# Reading an interface one substitution at a time: a minibinder against an XRE family transcriptional regulator

The target is an XRE family transcriptional regulator from Alphaproteobacteria; the sequence may be one domain of it.

Target sequence: MKLREQVGLNIRNLRNSRGLSQEQLALAADLDRSYISEIELAKNSASIDVLERIADALEVDPKELFNERG

Starting design, a 91-residue minibinder: MSEIVREIFRNARAIEIIIRRAGETIRSLPGLSDEELRRKIRRYRNRQVRVERLQRRLREAGEDNEEVKELLRRLKRAVESAIEELERRLQ

In silico complex, binder last:
Amino acid sequence: MKLREQVGLNIRNLRNSRGLSQEQLALAADLDRSYISEIELAKNSASIDVLERIADALEVDPKELFNERG
Amino acid sequence: MSEIVREIFRNARAIEIIIRRAGETIRSLPGLSDEELRRKIRRYRNRQVRVERLQRRLREAGEDNEEVKELLRRLKRAVESAIEELERRLQ
């Protein structure tokens, strides 16, 4: 699995485990909902700054966005 | 229930996250560069503008929902405190 796909999957799984919609995560990370959707689908890559904002909103260490989950 | 109240309740989880992370900003941000500090301040100032707009919309709608008003007061206070701490670190 490509890194971009793994990051997108991890964000989606973490978001779902917290019961957050894409709109809610986007609000918490100060991003557009469509951008969250594109990142989760691996249709767009995210800068390091954007990933830090997402991790902060999910209340995880940014390196968890890169974890292999199977 | 008015549309503004419904909008705020729909986003309550995200608002609670923002409040909590703003508190972490106050407690745990040693070692940020000036540029990182300025980026965080800019983001919190944008949130401050948005909170004030929501509070204004509640007043204009004549809403007296105390739970919603208190949630927004907590958010405004958390955002303002984070800005003050980040600005202090730029000195």

Nothing here is measured: the structures are computed models, and every effect on binding comes from a structure prediction model's scoring of the interface.

## Design 1: position 11

The starting design is the first current lead. Its Asn11 sits in helix 1 and packs against the target's Leu27. What happens with asparagine 11 to leucine, which trades a polar side chain for a greasy one beside a greasy neighbor?

The substitution is predicted to impair binding by a large margin, so the lead is unchanged. The asparagine's contact with the target's Leu27 has no reliable counterpart, because the model no longer places the complex with confidence. Matching leucine to leucine looks sensible on paper, and the contacts don't explain why it fails here.

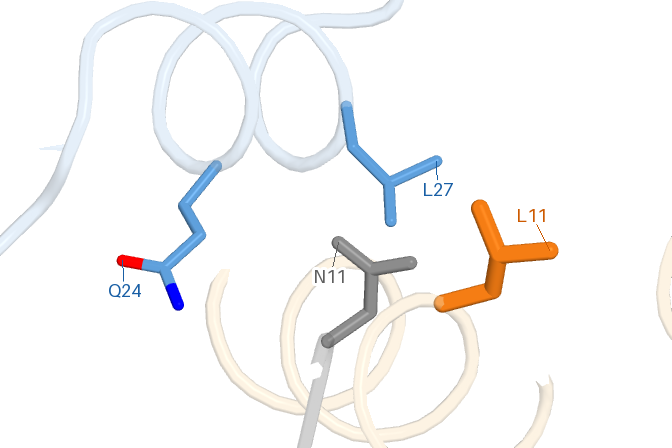
Close-up of asparagine 11 to leucine, laid onto the earlier design's pose, with the old side chain gray, the new one orange and the target's Gln24 and Leu27 blue. Each close-up shows one of several predicted models, with close polar atoms joined by dashes; the text goes by what most predictions agree on, which may be fewer bonds.

## Design 2: position 21

Arg21, in helix 1 of the binder, faces the target's Asp56 and Glu59. Can a neutral polar side chain do its job, as in arginine 21 to glutamine?

By the model, this design is far less likely to bind, and the lead stays. Arginine forms salt bridges with both acidic target residues, packs on them, and hydrogen-bonds to the backbone of Asp56. Glutamine keeps a hydrogen bond to Asp56 and adds one to the backbone of the target's Ala28, but it has no charge to offer the two acids. That loss probably matters most.

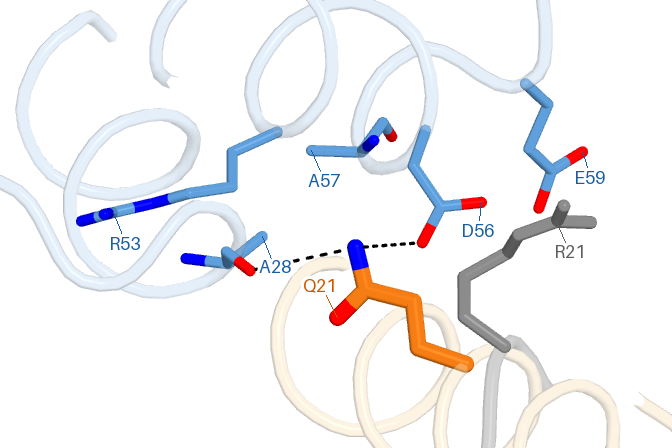
Close-up of arginine 21 to glutamine, with the target's Ala28, Arg53, Asp56, Ala57 and Glu59.

## Design 3: position 21

If charge matters at this position, is any positive side chain enough? Try arginine 21 to lysine in the same lead.

The predicted effect is negative, plainly so, though not as large as with glutamine. The lead is kept. Lysine still packs on the target's Asp56, but the modelled salt bridges to Asp56 and Glu59 are gone, as is the hydrogen bond to the Asp56 backbone. The binder's own Glu24 also comes near the target's Glu59, placing two negative charges close together. Lysine carries the right charge, but it seems unable to replace arginine's several simultaneous contacts.

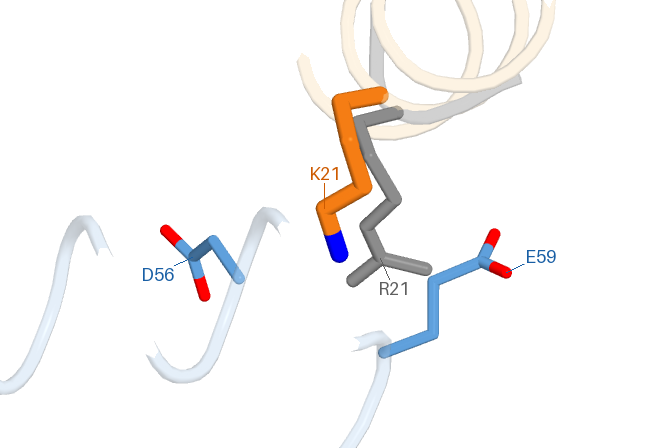
Close-up of arginine 21 to lysine, with the target's Asp56 and Glu59.

## Design 4: positions 21 and 43

Two substitutions now arrive together: arginine 21 to serine in helix 1, and arginine 43 to isoleucine in helix 2. Arg43 forms a salt bridge with the target's Asp49 but also lies against the target's Arg53, a like charge. What does the pair do?

It is predicted to impair binding severely, and neither change is carried forward. No trustworthy pose remains from which to read new contacts. Both substitutions remove a positive charge that faces target acids, a likely cost, but the result can't be divided between them.

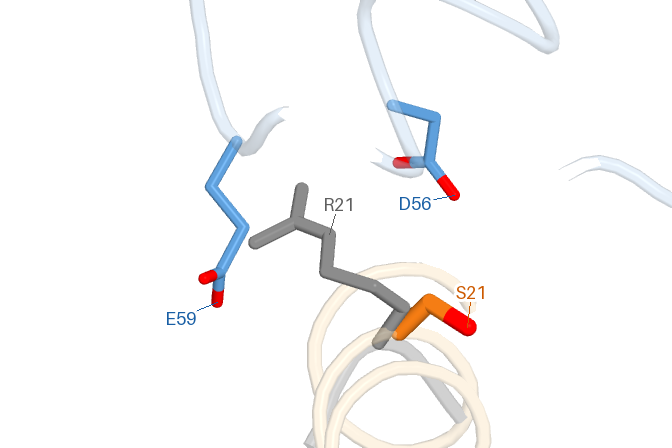
Close-up of arginine 21 to serine, laid onto the earlier design's pose, with the target's Asp56 and Glu59.

## Design 5: position 13

Arg13 lies in helix 1, where its side chain hydrogen-bonds to the backbone of the target's Gly19. How does the lead respond to arginine 13 to isoleucine?

Binding becomes far less likely, by the model, and the arginine stays. Isoleucine cannot form a side-chain hydrogen bond, so that contact must go. Whether this accounts for so large a drop is uncertain, since the new complex is not confidently placed.

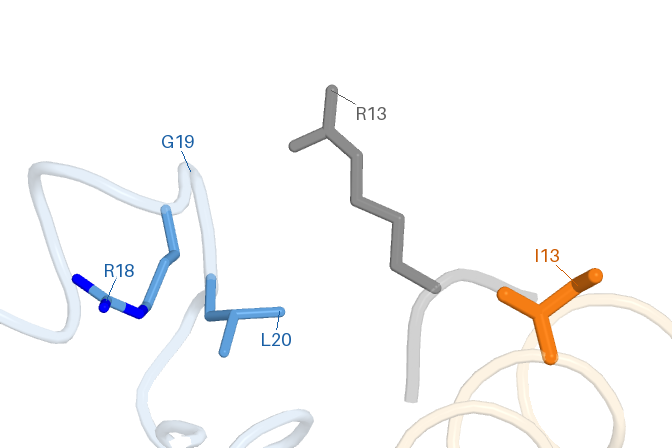
Close-up of arginine 13 to isoleucine, laid onto the earlier design's pose, with the target's Arg18, Gly19 and Leu20.

## Design 6: positions 18 and 20

Both substitutions here look conservative: isoleucine 18 to leucine and arginine 20 to lysine, each in helix 1. Ile18 packs on the target's Ala28, while Arg20 packs on the target's Glu59 and forms a salt bridge with it. Does keeping the character of each residue keep the binding?

The predicted effect is negative and large, so the lead is again unchanged. With no confident placement of the complex, the fate of either contact is unknown. One substitution alters only side-chain shape and the other keeps its charge, so similarity alone is no guarantee; which one does the harm is not shown.

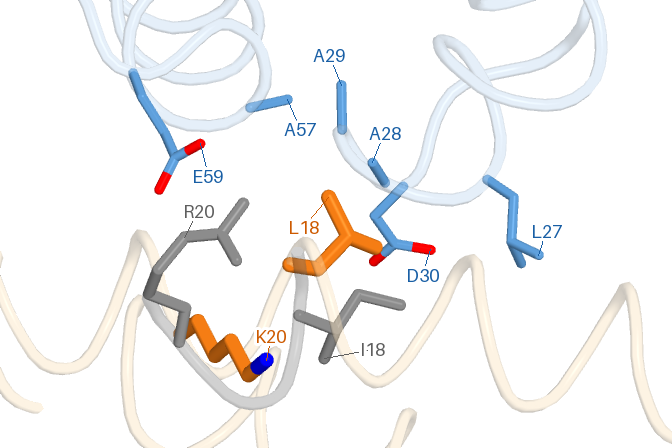
Close-up of isoleucine 18 to leucine and arginine 20 to lysine, laid onto the earlier design's pose, with the target's Leu27, Ala28, Ala29, Asp30, Ala57 and Glu59.

## Design 7: positions 47 and 50

In helix 2, the side chain of Arg47 hydrogen-bonds to the backbone of the target's Leu27 and Ala28, and Arg50 forms a salt bridge with the target's Asp30. What follows from arginine 47 to histidine together with arginine 50 to tyrosine?

This design is far more likely to bind, by the model, and it becomes the current lead with both substitutions. His47 keeps the hydrogen bond to the Leu27 backbone, and Tyr50 packs on Leu27 instead of pairing with Asp30. The binder's unchanged Asn46 now hydrogen-bonds to Asp30 and packs on it, while Arg20 no longer packs on Glu59. A plausible reading is that an aromatic ring suits the greasy Leu27 and that Asn46 partly covers for the lost salt bridge. The two substitutions were not separated, so they share the credit.

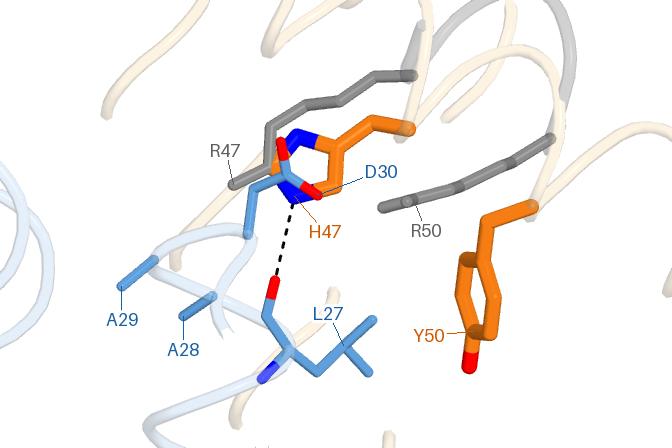
Close-up of arginine 47 to histidine and arginine 50 to tyrosine, with the target's Leu27, Ala28, Ala29 and Asp30.

## Design 8: position 13

In the new lead, Arg13 hydrogen-bonds to the backbone of the target's Arg18 and Gly19 and packs on Leu20. What does arginine 13 to proline do there?

It is predicted to improve binding, clearly though less dramatically than the previous pair, and proline 13 joins the lead. Yet the visible contacts shrink: the hydrogen bonds vanish, and proline only grazes the target's Leu20 and Gln24. The contacts therefore don't explain the gain. Nor can losing the arginine be the whole answer, since isoleucine at this position, tried in the starting design, fared badly.

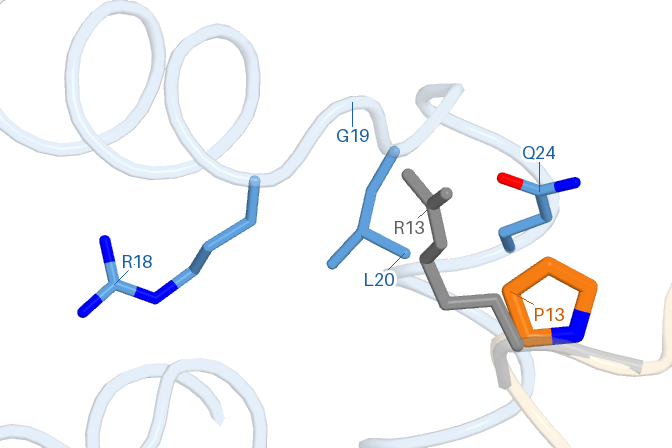
Close-up of arginine 13 to proline, with the target's Arg18, Gly19, Leu20 and Gln24.

## Design 9: positions 11 and 48

Asparagine 11 to leucine returns in the changed lead, now accompanied by glutamine 48 to arginine in helix 2. Gln48 has no steady contact with the target. Does the new setting matter?

The model sees essentially no difference from the lead, which is kept. Leu11 packs on the target's Leu27, as asparagine does, and also on Glu23. Arg10 gains a salt bridge with Glu23, Pro13 packs on Gln24, and Arg43 packs on Asp30. Arg48 touches nothing steadily. These extra contacts bring no predicted benefit, but leucine no longer coincides with a collapse.

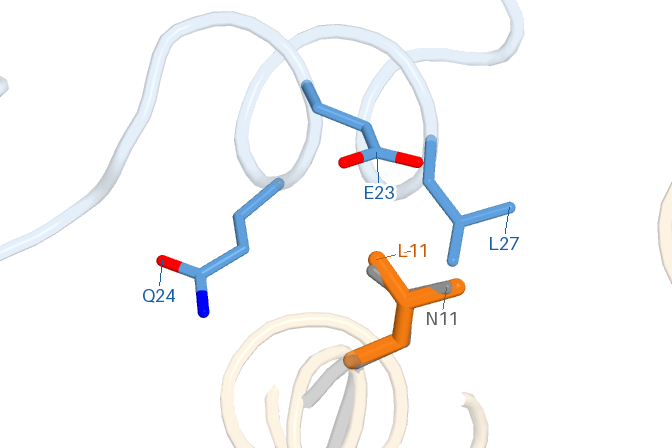
Close-up of asparagine 11 to leucine, with the target's Glu23, Gln24 and Leu27.

## Design 10: positions 20 and 43

What if arginine 20 to glutamate, which reverses the charge facing the target's Glu59, is paired with arginine 43 to tyrosine in helix 2?

Predicted binding suffers badly, and neither substitution is kept. Glu20 replaces a salt bridge with two negative charges side by side, a likely source of trouble. Tyr43, by contrast, leaves the target's Arg53 to pack on Ala28, Ala29 and Asp30 and hydrogen-bond to the Ala28 backbone. Elsewhere, Ile17 loses Ala57, Arg21 stops packing on Glu59, and Arg39 loses its salt bridge with Asp49. Several new contacts do not rescue the design, and the pair leaves the blame unassigned.

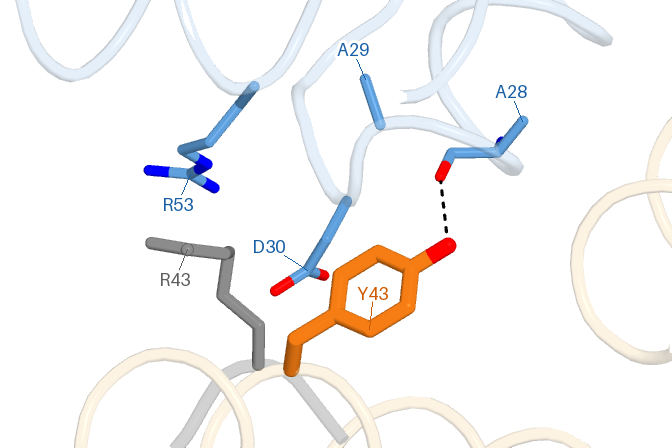
Close-up of arginine 43 to tyrosine, with the target's Ala28, Ala29, Asp30 and Arg53.

## Design 11: positions 35 and 70

Do residues away from the target matter? Glutamate 35 to aspartate in helix 2 and glutamate 70 to aspartate in helix 3 both shorten an acidic side chain.

Predicted binding is about the same, and the lead stands. Neither position has a steady target contact before or after, and the charge is preserved at both, so a flat result is unsurprising.

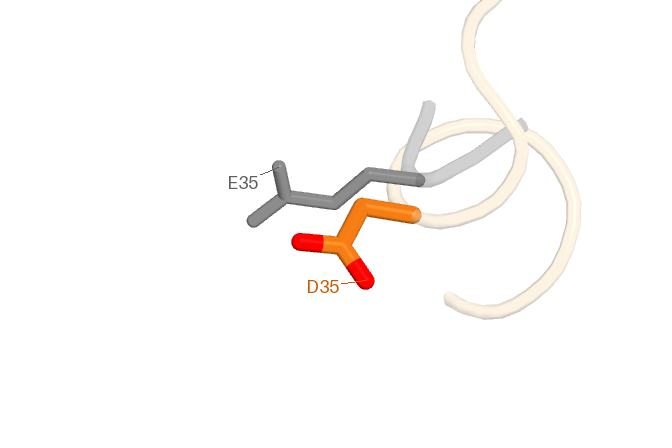
Close-up of glutamate 35 to aspartate, with no target residue close enough to be drawn.

## Design 12: positions 28 and 36

This pair does alter charge: serine 28 to glutamate in a loop, and glutamate 36 to alanine in helix 2. Is that felt at the interface?

Hardly, according to the model, which rates the design level with the lead; the lead is retained. Neither residue steadily touches the target in either version. Pro13 now packs on the target's Gln24, but this small addition brings no predicted gain.

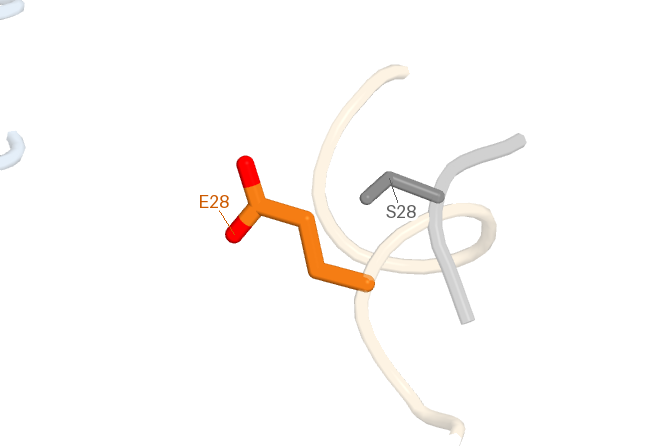
Close-up of serine 28 to glutamate, with no target residue close enough to be drawn.

## Design 13: positions 5 and 11

Asparagine 11 to leucine appears again, this time with valine 5 to threonine, near the start of helix 1. How does this pair compare with the lead?

It is neither more nor less likely to bind, by the model, so nothing is carried forward. Leu11 again packs on the target's Glu23 and Leu27, Arg10 again bridges to Glu23, and Pro13 packs on Gln24. Position 5 has no steady target contact with either residue.

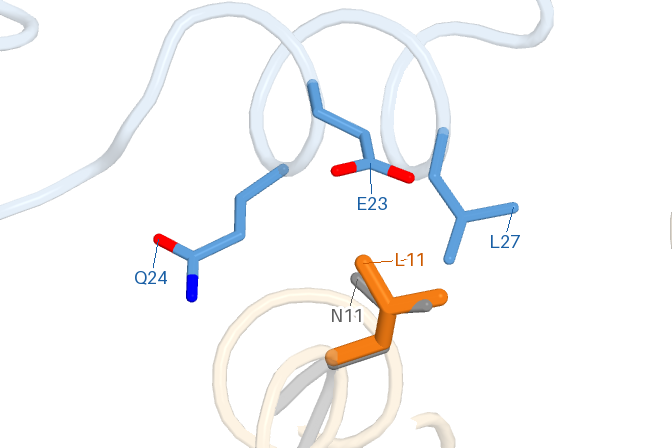
Close-up of asparagine 11 to leucine, with the target's Glu23, Gln24 and Leu27.

## Design 14: position 17

Ile17, in helix 1, packs on the target's Leu20, Ala28 and Ala57. Methionine is also greasy, but longer and unbranched. Is isoleucine 17 to methionine a fair exchange?

The substitution is predicted to impair binding greatly, and isoleucine remains in the lead. Methionine keeps only Leu20, losing both alanines. Arg39 gains a salt bridge with the target's Glu52 and Pro13 packs on Gln24, but the binder's Glu24 moves close to Glu59, a like charge. The side chain's shape, not just its greasiness, probably matters here.

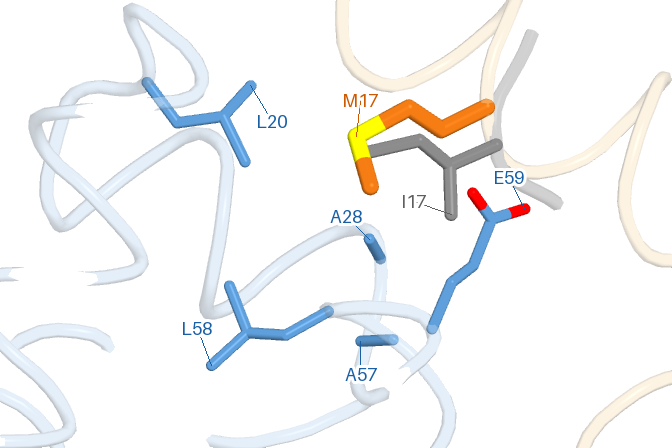
Close-up of isoleucine 17 to methionine, with the target's Leu20, Ala28, Ala57, Leu58 and Glu59.

## Design 15: position 58

Leu58 lies in helix 2 without a steady target contact. Does the larger, aromatic side chain in leucine 58 to phenylalanine change anything?

No appreciable effect is predicted, and the lead is unchanged. Phe58 does not reach the target either. Arg43 gains packing on the target's Asp30 and a salt bridge with Asp56, yet the prediction doesn't reward them.

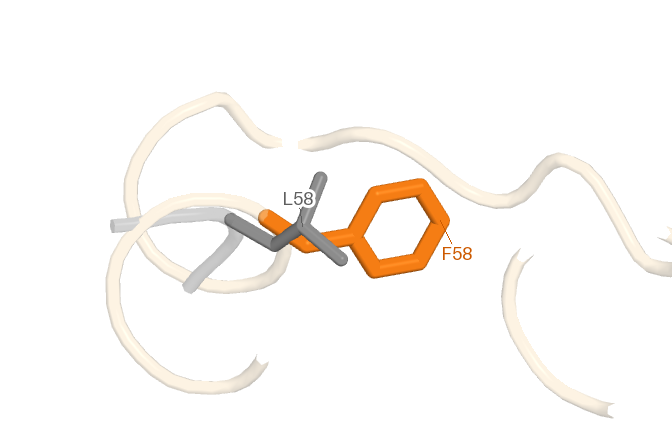
Close-up of leucine 58 to phenylalanine, with no target residue close enough to be drawn.

## Design 16: positions 11 and 63

With glutamate 63 to aspartate in a loop as its new partner, what does asparagine 11 to leucine do now?

The design matches the lead in predicted binding and does not replace it. Leu11 packs on the target's Glu23 and Leu27, with the same Arg10 salt bridge to Glu23 and Pro13 packing on Gln24. Position 63 stays out of steady contact, its negative charge intact.

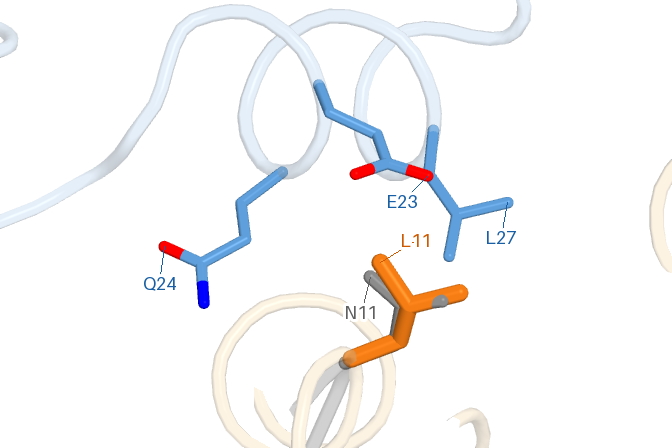
Close-up of asparagine 11 to leucine, with the target's Glu23, Gln24 and Leu27.

## Design 17: positions 20 and 21

Two neighboring arginines in helix 1 change at once: arginine 20 to histidine and arginine 21 to asparagine. In the lead, Arg20 bridges to the target's Glu59, and Arg21 bridges to Asp56. Can smaller polar side chains hold this corner?

By the model, the design is far less likely to bind, and both arginines stay. His20 scarcely meets Glu59. Asn21 retains the hydrogen bond to the Asp56 backbone but loses the salt bridge and the packing on Asp56 and Glu59. Weakened charge pairing with the target's acids is the likely reason, though the pair does not show each residue's share.

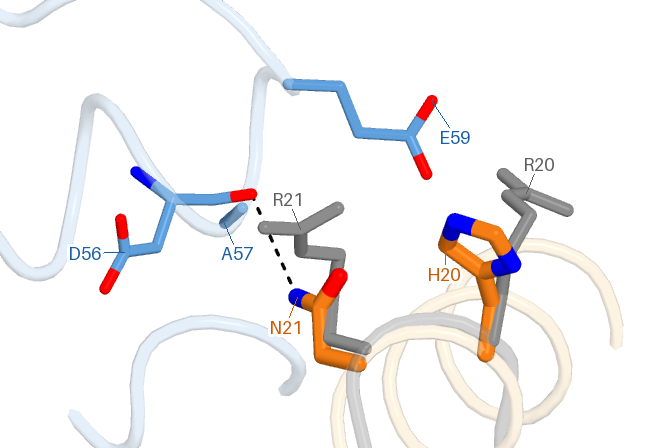
Close-up of arginine 21 to asparagine and arginine 20 to histidine, with the target's Asp56, Ala57 and Glu59.

## Design 18: position 43

Arg43 packs on the target's Arg53 despite their like charges. Would an uncharged aromatic do better, as in arginine 43 to tryptophan?

The predicted effect is negative, and arginine is kept. Trp43 packs on the target's Glu52 and Arg53, Arg39 gains a salt bridge with Glu52, and Pro13 packs on Gln24. The like-charge pairing is relieved and contacts are added, so the contacts listed don't account for the decline.

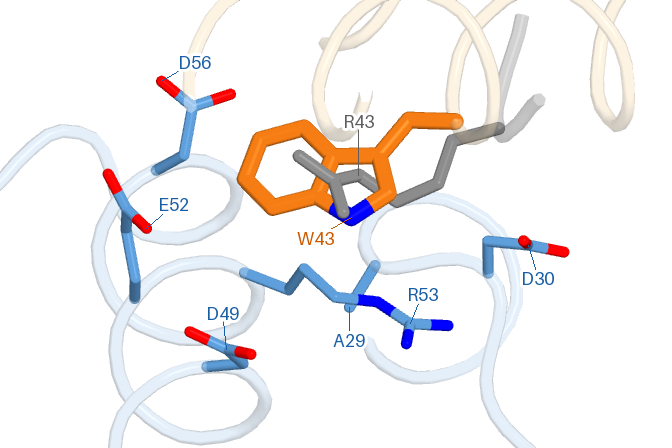
Close-up of arginine 43 to tryptophan, with the target's Ala29, Asp30, Asp49, Glu52, Arg53 and Asp56.

## Design 19: position 51

Val51 sits in helix 2 next to Tyr50 but has no steady contact with the target. Does trimming it, valine 51 to alanine, matter?

The model predicts no real change, and the lead stays as it is. Alanine makes no steady target contact either, which fits the flat result.

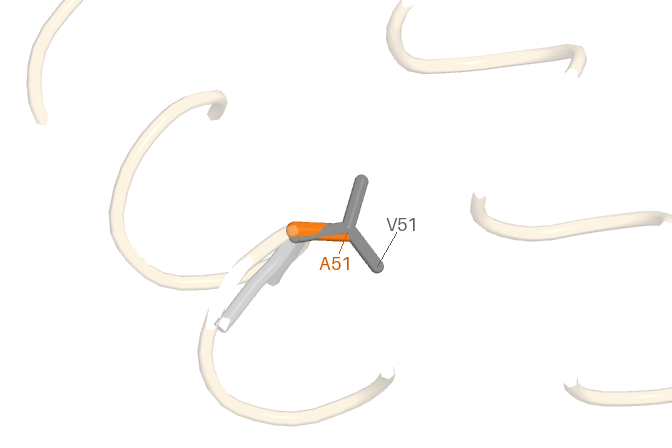
Close-up of valine 51 to alanine, with no target residue close enough to be drawn.

## The overall best

The best design is the eighth, which carries arginine 13 to proline, arginine 47 to histidine and arginine 50 to tyrosine. It is predicted to be far more likely to bind than the starting design, and its modelled interface is confident.

Final design: MSEIVREIFRNAPAIEIIIRRAGETIRSLPGLSDEELRRKIRRYRNHQVYVERLQRRLREAGEDNEEVKELLRRLKRAVESAIEELERRLQ

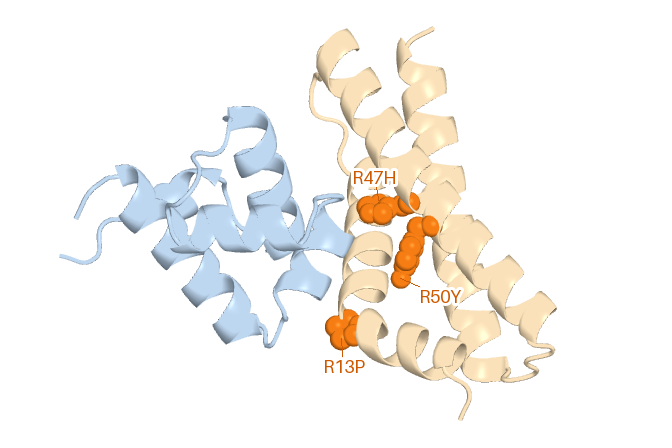
The whole final complex, with the target pale blue, the binder pale orange and the side chains that differ from the start shown as orange spheres.

## What this target wants from a binder

The predictions favor a first helix that combines a greasy face with positive charge. Isoleucine 17 fits against the target's Leu20, Ala28 and Ala57, and even methionine is costly there. Arginine 21 is the best supported choice beside Asp56 and Glu59: glutamine and lysine each fail alone, and serine and asparagine fail in pairs. Arginine 20, facing Glu59, also looks worth keeping, as does isoleucine 18 against Leu27 and Ala28, but both were only changed alongside other residues.

In the second helix, histidine 47 and tyrosine 50 work as a pair near Leu27, with asparagine 46 holding Asp30. Arginine 43 is preferred to tryptophan, for reasons the contacts leave open. Proline is favored at position 13, also without a clear explanation, while isoleucine did badly there in the starting design. Position 11 depends on its setting: leucine is harmful in the starting design but neutral, alongside other substitutions, in the later lead.

What the predictions advise against is giving up positive charge near Asp56 and Glu59, placing negative charge there, or assuming that a similar side chain will fit equally well. Extra contacts are no promise of improvement. Substitutions at positions without steady target contact left predicted binding about the same, so the interface itself is where changes count.